User: The target is a bacterial GYD family protein.

Target sequence: MPTYISLINFTQKGAEAIKDGPKRLDAAKQRLRDAGAEMKAFYLVTGQYDAVSIIEAPNDEVATKLAMGTAALGFVRTQTCRAFAEDDYRKMAASL

Starting nanobody, numbered sequentially along the chain: QVQLQESGGGLVQPGGSLRLSCAASGSISSFLLMGWYRQDPGKGRELVALINKRGEIYYAGSVKGRFTISRDNAKNTVYLEMSSLKPEDTAVYYCNAWRAINDFYLLDFWGQGTQVTVSS

Computed backbone of the complex, before any changes:
Amino acid sequence: MPTYISLINFTQKGAEAIKDGPKRLDAAKQRLRDAGAEMKAFYLVTGQYDAVSIIEAPNDEVATKLAMGTAALGFVRTQTCRAFAEDDYRKMAASL
Amino acid sequence: QVQLQESGGGLVQPGGSLRLSCAASGSISSFLLMGWYRQDPGKGRELVALINKRGEIYYAGSVKGRFTISRDNAKNTVYLEMSSLKPEDTAVYYCNAWRAINDFYLLDFWGQGTQVTVSS
């Protein structure tokens, strides 16, 4: 199943309601499961992003709808990247 | 509860155009994300287009440049304008919407579908 990396920033609304952040995360995890996806990891991070999550989803369309729905709630903005594991990267590079 | 009803499907020749409508029984200004899916018999639903309440849009690659999604909050309607139709666009088209019930959860709404058939 394809892997995606979600790069997350809190909006002003999200920062003001940060105490509810874990509850929103739990709801987001369930939304992913309901769509046949799964959040494999979540990290609060420092730097230009506020959080990073690793997601498995059946395809780009499911991943895109989940990202847009989450962003539409207004607590975060996300950028979602299709990711390839190291083994896939090595195979792709070897076949050049 | 809000209900979604699609209309505008039909039989059309290749290269033709159709406009699908998705009418809501309540205000669509409360929907965070609305869109169109399509389904061939025996297959899963394929995302076609999405539009959020700020007007940001996604198109599937297979329809980009040929289809246009829009929303009219005054008429409580989302549209899919389809042009340059191909036989592979033949499917049942479903309207879908997400609405927040609170800061945590989204409700998922589906219409019953409208058939689009592209053949000579």

Structures and binding outcomes alike come from evaluating computer models, not from measurements.

The first mutant changes the binder's Leu33 to Tyr, Leu50 to Asp and Phe104 to Tyr. Both leucines touch target Met68, and Leu50 also meets Lys65. Phe104 lies against target Asp20, Lys23 and Arg24, with a backbone hydrogen bond to Arg31. Does this enhance predicted binding?

Reply: No, it greatly reduces predicted binding, and no reliable pose emerges. Burying a charge at 50 or crowding 33 could be costly, but the replacements cannot be judged separately.

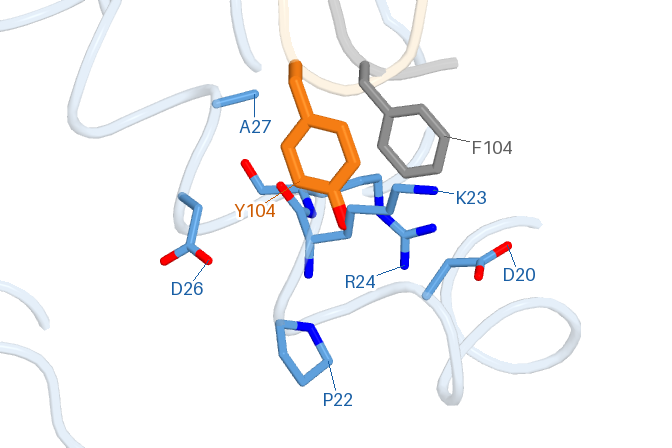
Phe104 to Tyr, overlaid on the earlier pose near Asp20, Lys23 and Arg24, with the old side chain gray, the new one orange and target residues blue. Only one of the repeated predictions is pictured each time, with dashes for its possible hydrogen bonds; the text goes by what most predictions agree on, which may be fewer bonds.

User: Suppose Leu33 to Arg and Leu50 to Gln were present, at those same contacts with target Met68 and Lys65. Would the nanobody become a poorer binder?

Reply: Yes, a far poorer one by prediction, with no dependable placement. Polar groups probably cover Met68 badly, and arginine may repel Lys65.

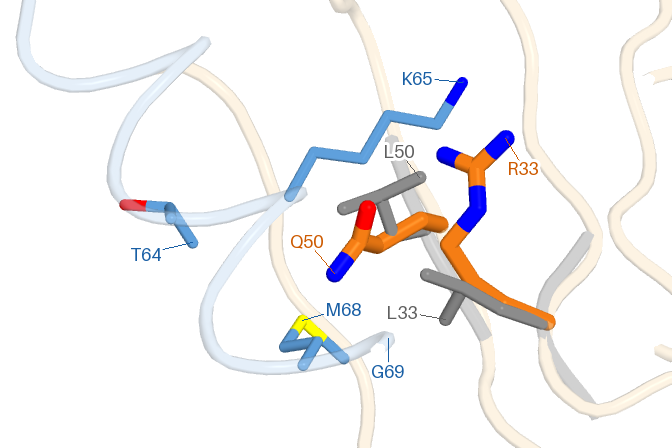
Leu33 to Arg and Leu50 to Gln, overlaid on the earlier pose near target Lys65 and Met68.

User: Binder Asn52 in CDR2 has no consistent contact, and Asp108 in CDR3 grazes target Lys65. Can you tell me whether Asn52 to Thr with Asp108 to Glu improves or worsens binding?

Reply: It improves predicted binding greatly, making this the best design so far. Glu108 forms a salt bridge with Lys65, while Thr52 brushes target Met68. Binder Leu33 also gains contact with Lys65, and Tyr58 with Met68. Glutamate's extra reach is a plausible explanation, though neither replacement is tested alone.

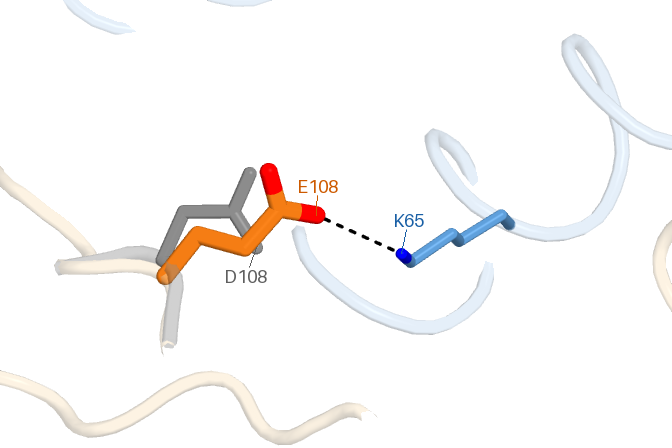
Asp108 to Glu beside target Lys65.

User: Assume Phe104 to Ser were introduced into that design, at the CDR3 contact with target Asp20, Lys23, Arg24 and Arg31. Is binding predicted to drop?

Reply: Yes, steeply, and the pose becomes uncertain. Serine retains the backbone that can bond to Arg31, so the ring seems important, probably for covering the carbon-rich stems of Lys23 and Arg24.

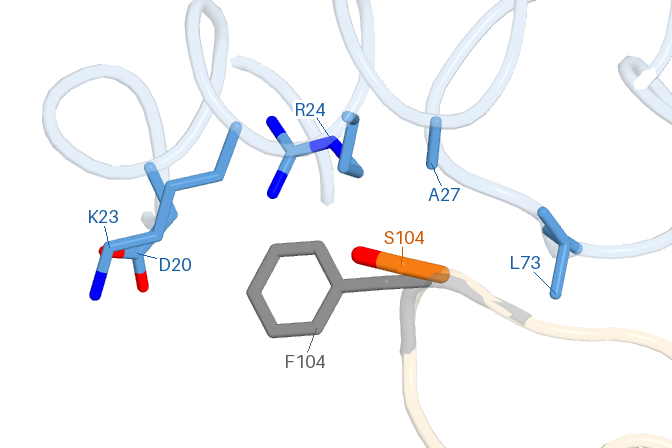
Phe104 to Ser near target Asp20, Lys23 and Arg24.

User: Binder Tyr58 rests on target Glu61, Thr64 and Met68, and Ala100 skims Leu73. Up, down or flat: how does Tyr58 to Trp with Ala100 to Leu affect binding?

Reply: Far down in the prediction, with no trustworthy complex. Both side chains grow, so either may exceed the available space.

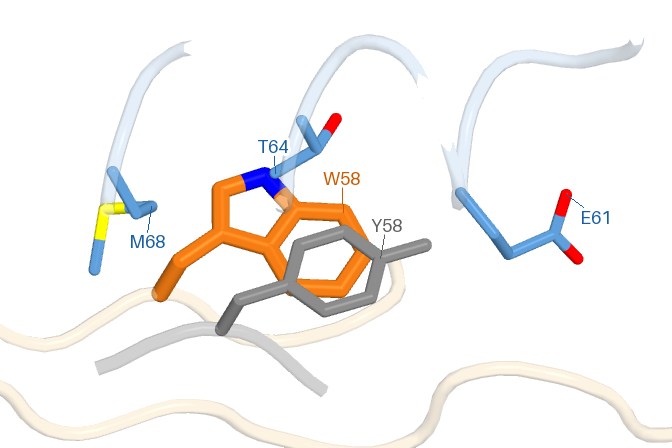
Tyr58 to Trp near target Glu61, Thr64 and Met68.

User: Next come Leu32 to Met, Leu33 to Phe and Tyr105 to Phe. Leu32 in CDR1 touches target Ala72 and Leu73, Leu33 touches Lys65 and Met68, and Tyr105 touches Ala27. Is my colleague right that this mutant binds more poorly than the best design so far?

Reply: Yes, the prediction is much poorer and settles on no clear pose. All three positions remain hydrophobic or aromatic, so shape may matter, perhaps especially at 33.

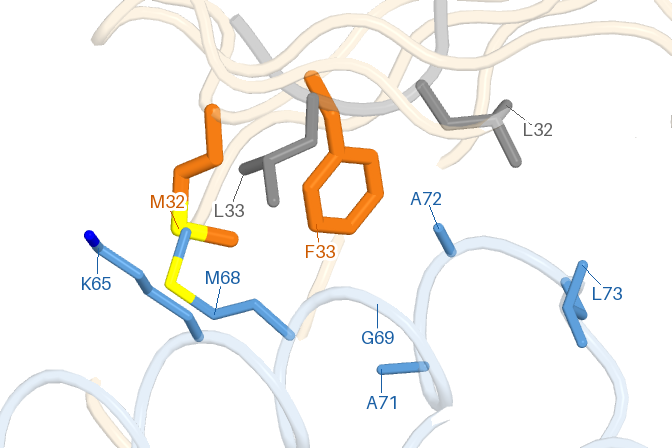
Leu32 to Met and Leu33 to Phe near target Lys65, Met68, Ala72 and Leu73.

User: Does Leu50 to Trp alone, at the contact with target Lys65 and Met68, enhance binding?

Reply: No, predicted binding falls sharply, without a credible pose. Together with the aspartate and glutamine mutants, this suggests that the site needs a nonpolar side chain of modest size.

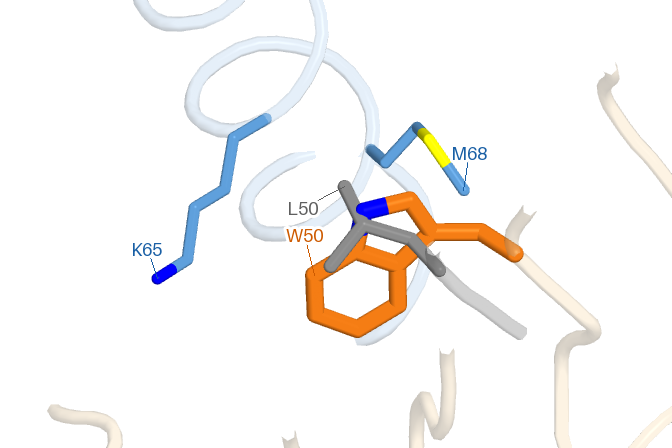
Leu50 to Trp beside target Lys65 and Met68.

User: Suppose we had Leu33 to Glu, Asp103 to Glu and Leu106 to Ala. Leu33 meets target Lys65 and Met68, Asp103 meets Phe75, and Leu106 meets Arg31, Gly69 and Leu73. Would this be a poorer binder?

Reply: Yes, far poorer as modelled, with its placement unresolved. Any attraction between Glu33 and Lys65 may be outweighed by lost hydrophobic contact at 33 and 106.

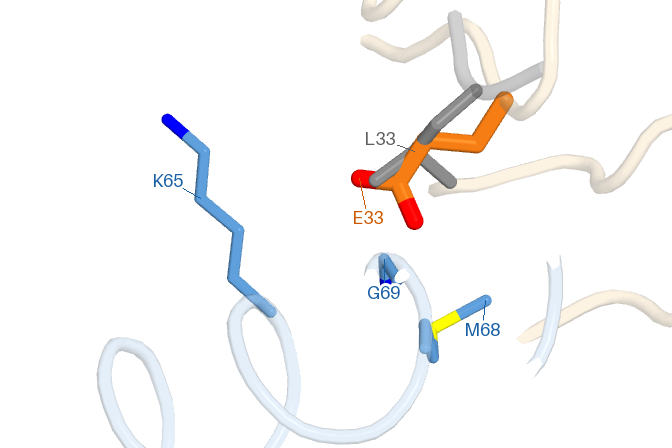
Leu33 to Glu near target Lys65, Met68 and Gly69.

User: Binder Arg54 in CDR2 lightly touches target Ala71 and Ala72, while Asp103 sits against Phe75. Does Arg54 to Gly with Asp103 to Gly improve or worsen binding?

Reply: It worsens predicted binding greatly, leaving no convincing pose. Glycines remove side-chain contacts and may loosen both loops.

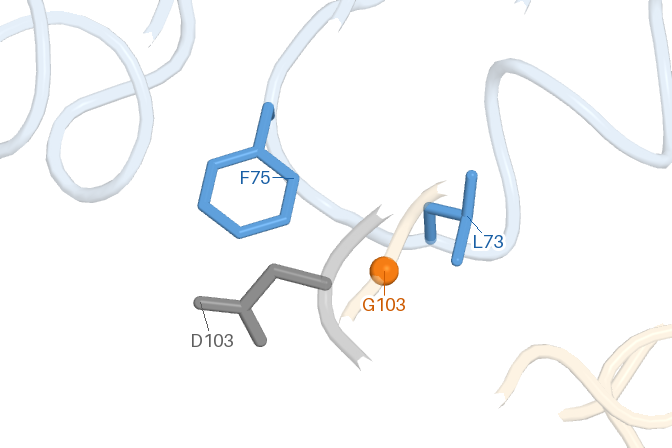
Asp103 to Gly, overlaid on the earlier pose near target Leu73 and Phe75.

User: Assume Leu32 to Ile, Thr52 to Asn and Leu106 to Val were introduced. Leu32 contacts target Ala72 and Leu73, Thr52 brushes Met68, and Leu106 contacts Arg31, Gly69 and Leu73. Is binding predicted to drop?

Reply: No, it is predicted to rise, and this becomes the best design so far. Ile32 keeps both contacts, while Val106 only grazes Arg31 and Leu73. The restored Asn52 now hydrogen bonds to the Met68 backbone and lies against Met68 and Ala72. Binder Arg54 settles onto Ala71 and Ala72, though Tyr58 loses Met68. A better-seated CDR2 may explain the gain, but no single replacement can claim it.

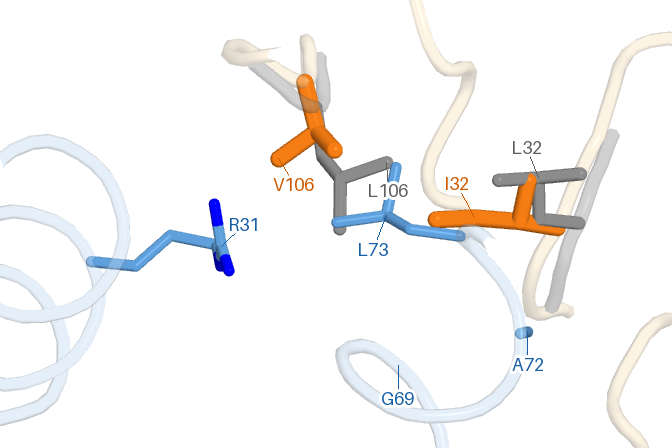
Leu32 to Ile and Leu106 to Val near target Arg31, Gly69, Ala72 and Leu73.

User: Binder Asn102 in CDR3 just reaches target Leu73. Up, down or flat for Asn102 to Ser?

Reply: Flat, by prediction, so Asn102 stays. Serine makes the same glancing contact, suggesting that this peripheral position contributes little.

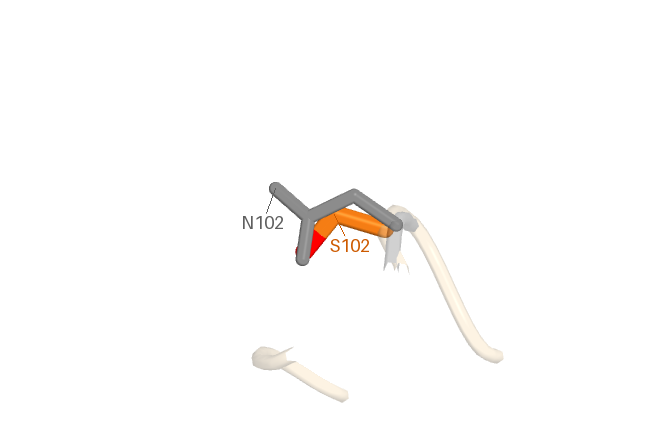
Asn102 to Ser, with no target residue close enough to be drawn.

User: Binder Asn52 bonds to the target's Met68 backbone and touches Ala72, while Glu56 skims Met68 and Ala71. My colleague expects Asn52 to His with Glu56 to Gly to weaken binding. Is that true?

Reply: Yes, predicted binding is much weaker, and the pose is in doubt. Histidine may be too bulky where asparagine and threonine both fit, or glycine may unsettle CDR2.

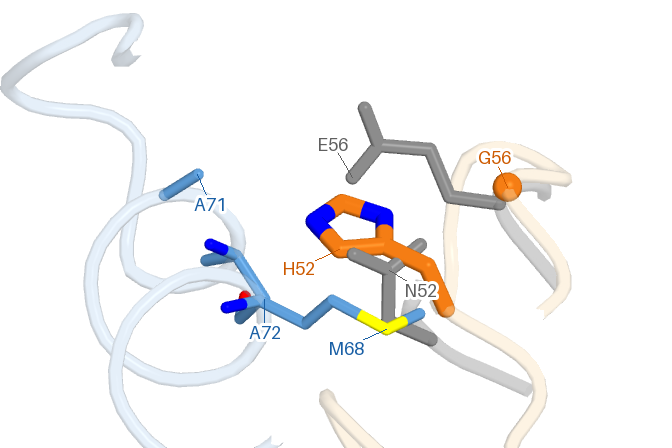
Asn52 to His and Glu56 to Gly near target Met68, Ala71 and Ala72.

User: Does Leu33 to Trp with Glu56 to Tyr enhance binding? Leu33 lies on target Lys65 and Met68, and Glu56 at the fringe of Met68 and Ala71.

Reply: No, it greatly reduces predicted binding and yields no reliable complex. As with the other rings at 33, crowding is plausible, though Tyr56 could also be responsible.

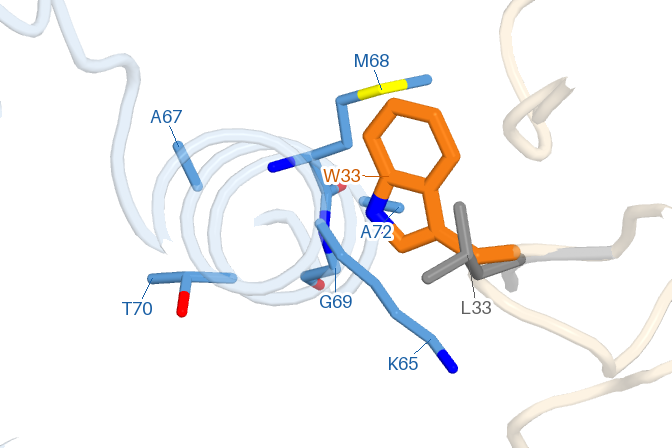
Leu33 to Trp, overlaid on the earlier pose near target Lys65, Met68 and Gly69.

User: Suppose Leu50 to Glu, Glu56 to Met and Tyr58 to Asp were present. Leu50 covers target Lys65 and Met68, Glu56 grazes Met68 and Ala71, and Tyr58 touches Thr64 and hydrogen bonds to Glu61. Would this be a poorer binder?

Reply: Yes, far poorer in the prediction, with no settled placement. Asp58 may repel Glu61, and Glu50 would put a charge beside hydrophobic Met68.

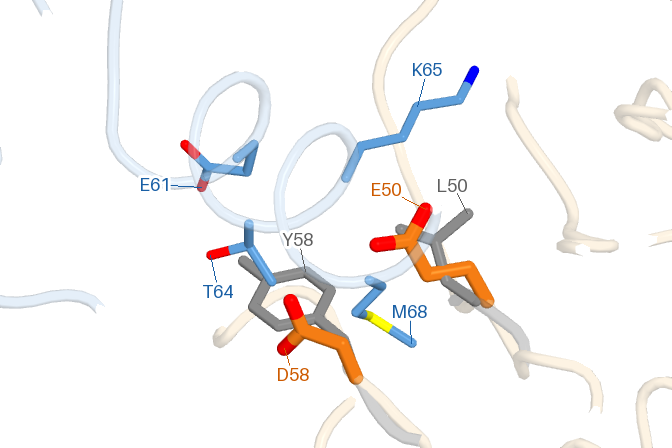
Leu50 to Glu and Tyr58 to Asp, overlaid on the earlier pose near target Glu61, Thr64, Lys65 and Met68.

User: Binder Arg54 now lies against target Ala71, Ala72 and Arg77. Does Arg54 to Leu improve or worsen binding?

Reply: It improves predicted binding, giving a new best design so far. Leu54 keeps both alanine contacts and no longer touches Arg77. Leucine probably suits their methyl groups and avoids pairing two positive charges.

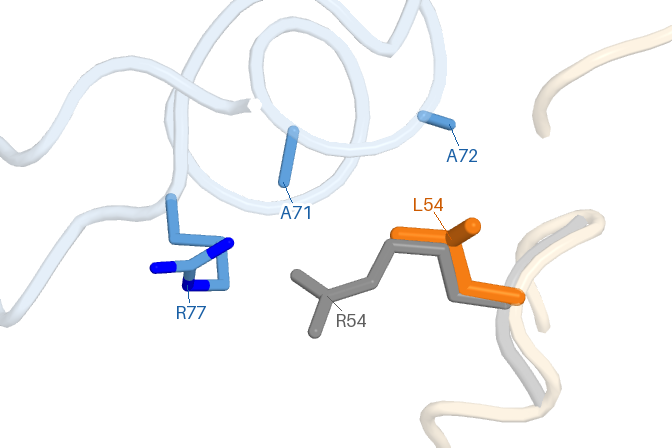
Arg54 to Leu near target Ala71, Ala72 and Arg77.

User: Assume Asp103 to Trp and Phe104 to Glu were introduced. Asp103 touches target Phe75, while Phe104 covers Asp20, Lys23 and Arg24 and bonds through its backbone to Arg31. Is binding predicted to drop?

Reply: Yes, it is predicted to drop heavily. Trp103 keeps Phe75 and takes over Asp20, Lys23 and Arg24, but Glu104 only brushes Ala27 and Arg31, without the hydrogen bond. Binder Lys53 loses target Ala72, and Tyr105 loses Ala27. A neighboring ring apparently cannot stand in for Phe104, perhaps because the loop shifts.

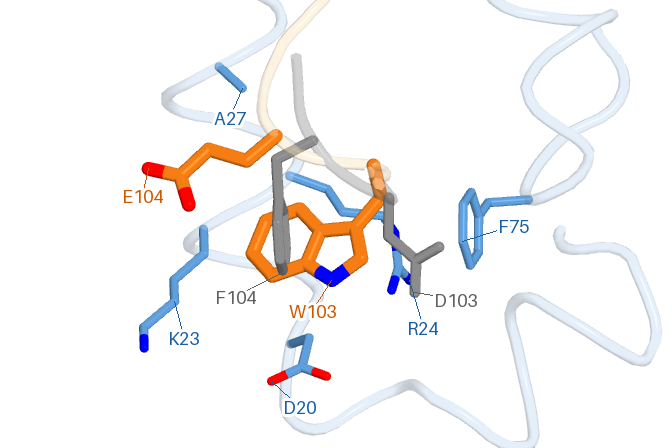
Asp103 to Trp and Phe104 to Glu near target Asp20, Lys23, Arg24, Ala27 and Phe75.

User: Which design is best overall, and what does this target want?

Reply: The best carries Leu32 to Ile, Arg54 to Leu, Leu106 to Val and Asp108 to Glu. It is predicted to bind far better than the start, with a confidently modelled interface.

Final sequence: QVQLQESGGGLVQPGGSLRLSCAASGSISSFILMGWYRQDPGKGRELVALINKLGEIYYAGSVKGRFTISRDNAKNTVYLEMSSLKPEDTAVYYCNAWRAINDFYVLEFWGQGTQVTVSS

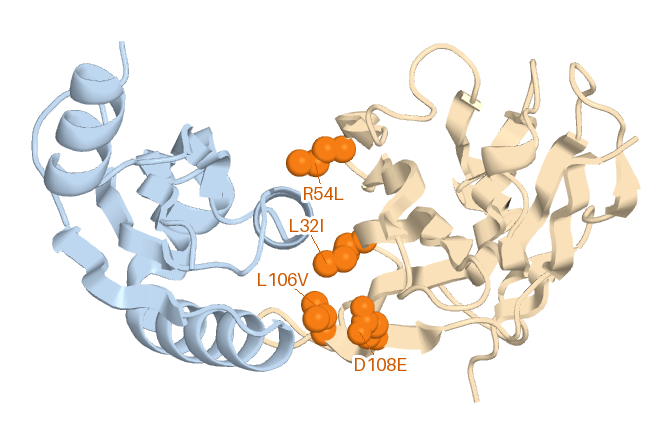
The final complex, with the target pale blue, the binder pale orange and side chains that differ from the start as orange spheres.

The predictions favor medium-sized aliphatic side chains along the target helix bearing Lys65, Met68, Ala71, Ala72 and Leu73, supplied by binder Ile32, Leu33, Leu50 and Leu54. Polar partners complete the fit: Glu108 pairs with Lys65, binder Tyr37 and Asn96 hydrogen bond to it, and Asn52 bonds to the Met68 backbone.

They also favor keeping the binder's aromatic contacts: Phe104 on target Asp20, Lys23 and Arg24, Tyr58 on Glu61 and Thr64, Tyr105 on Ala27, and Trp98 between Arg31 and Lys65. Position 102 tolerates either asparagine or serine.

The clearest things to avoid are shrinking Phe104 and enlarging Leu50, since each is predicted to hurt alone. Rings or charges at 33, polar groups at 50 and glycines in the contact loops also look unfavorable, though that evidence comes only from combined replacements.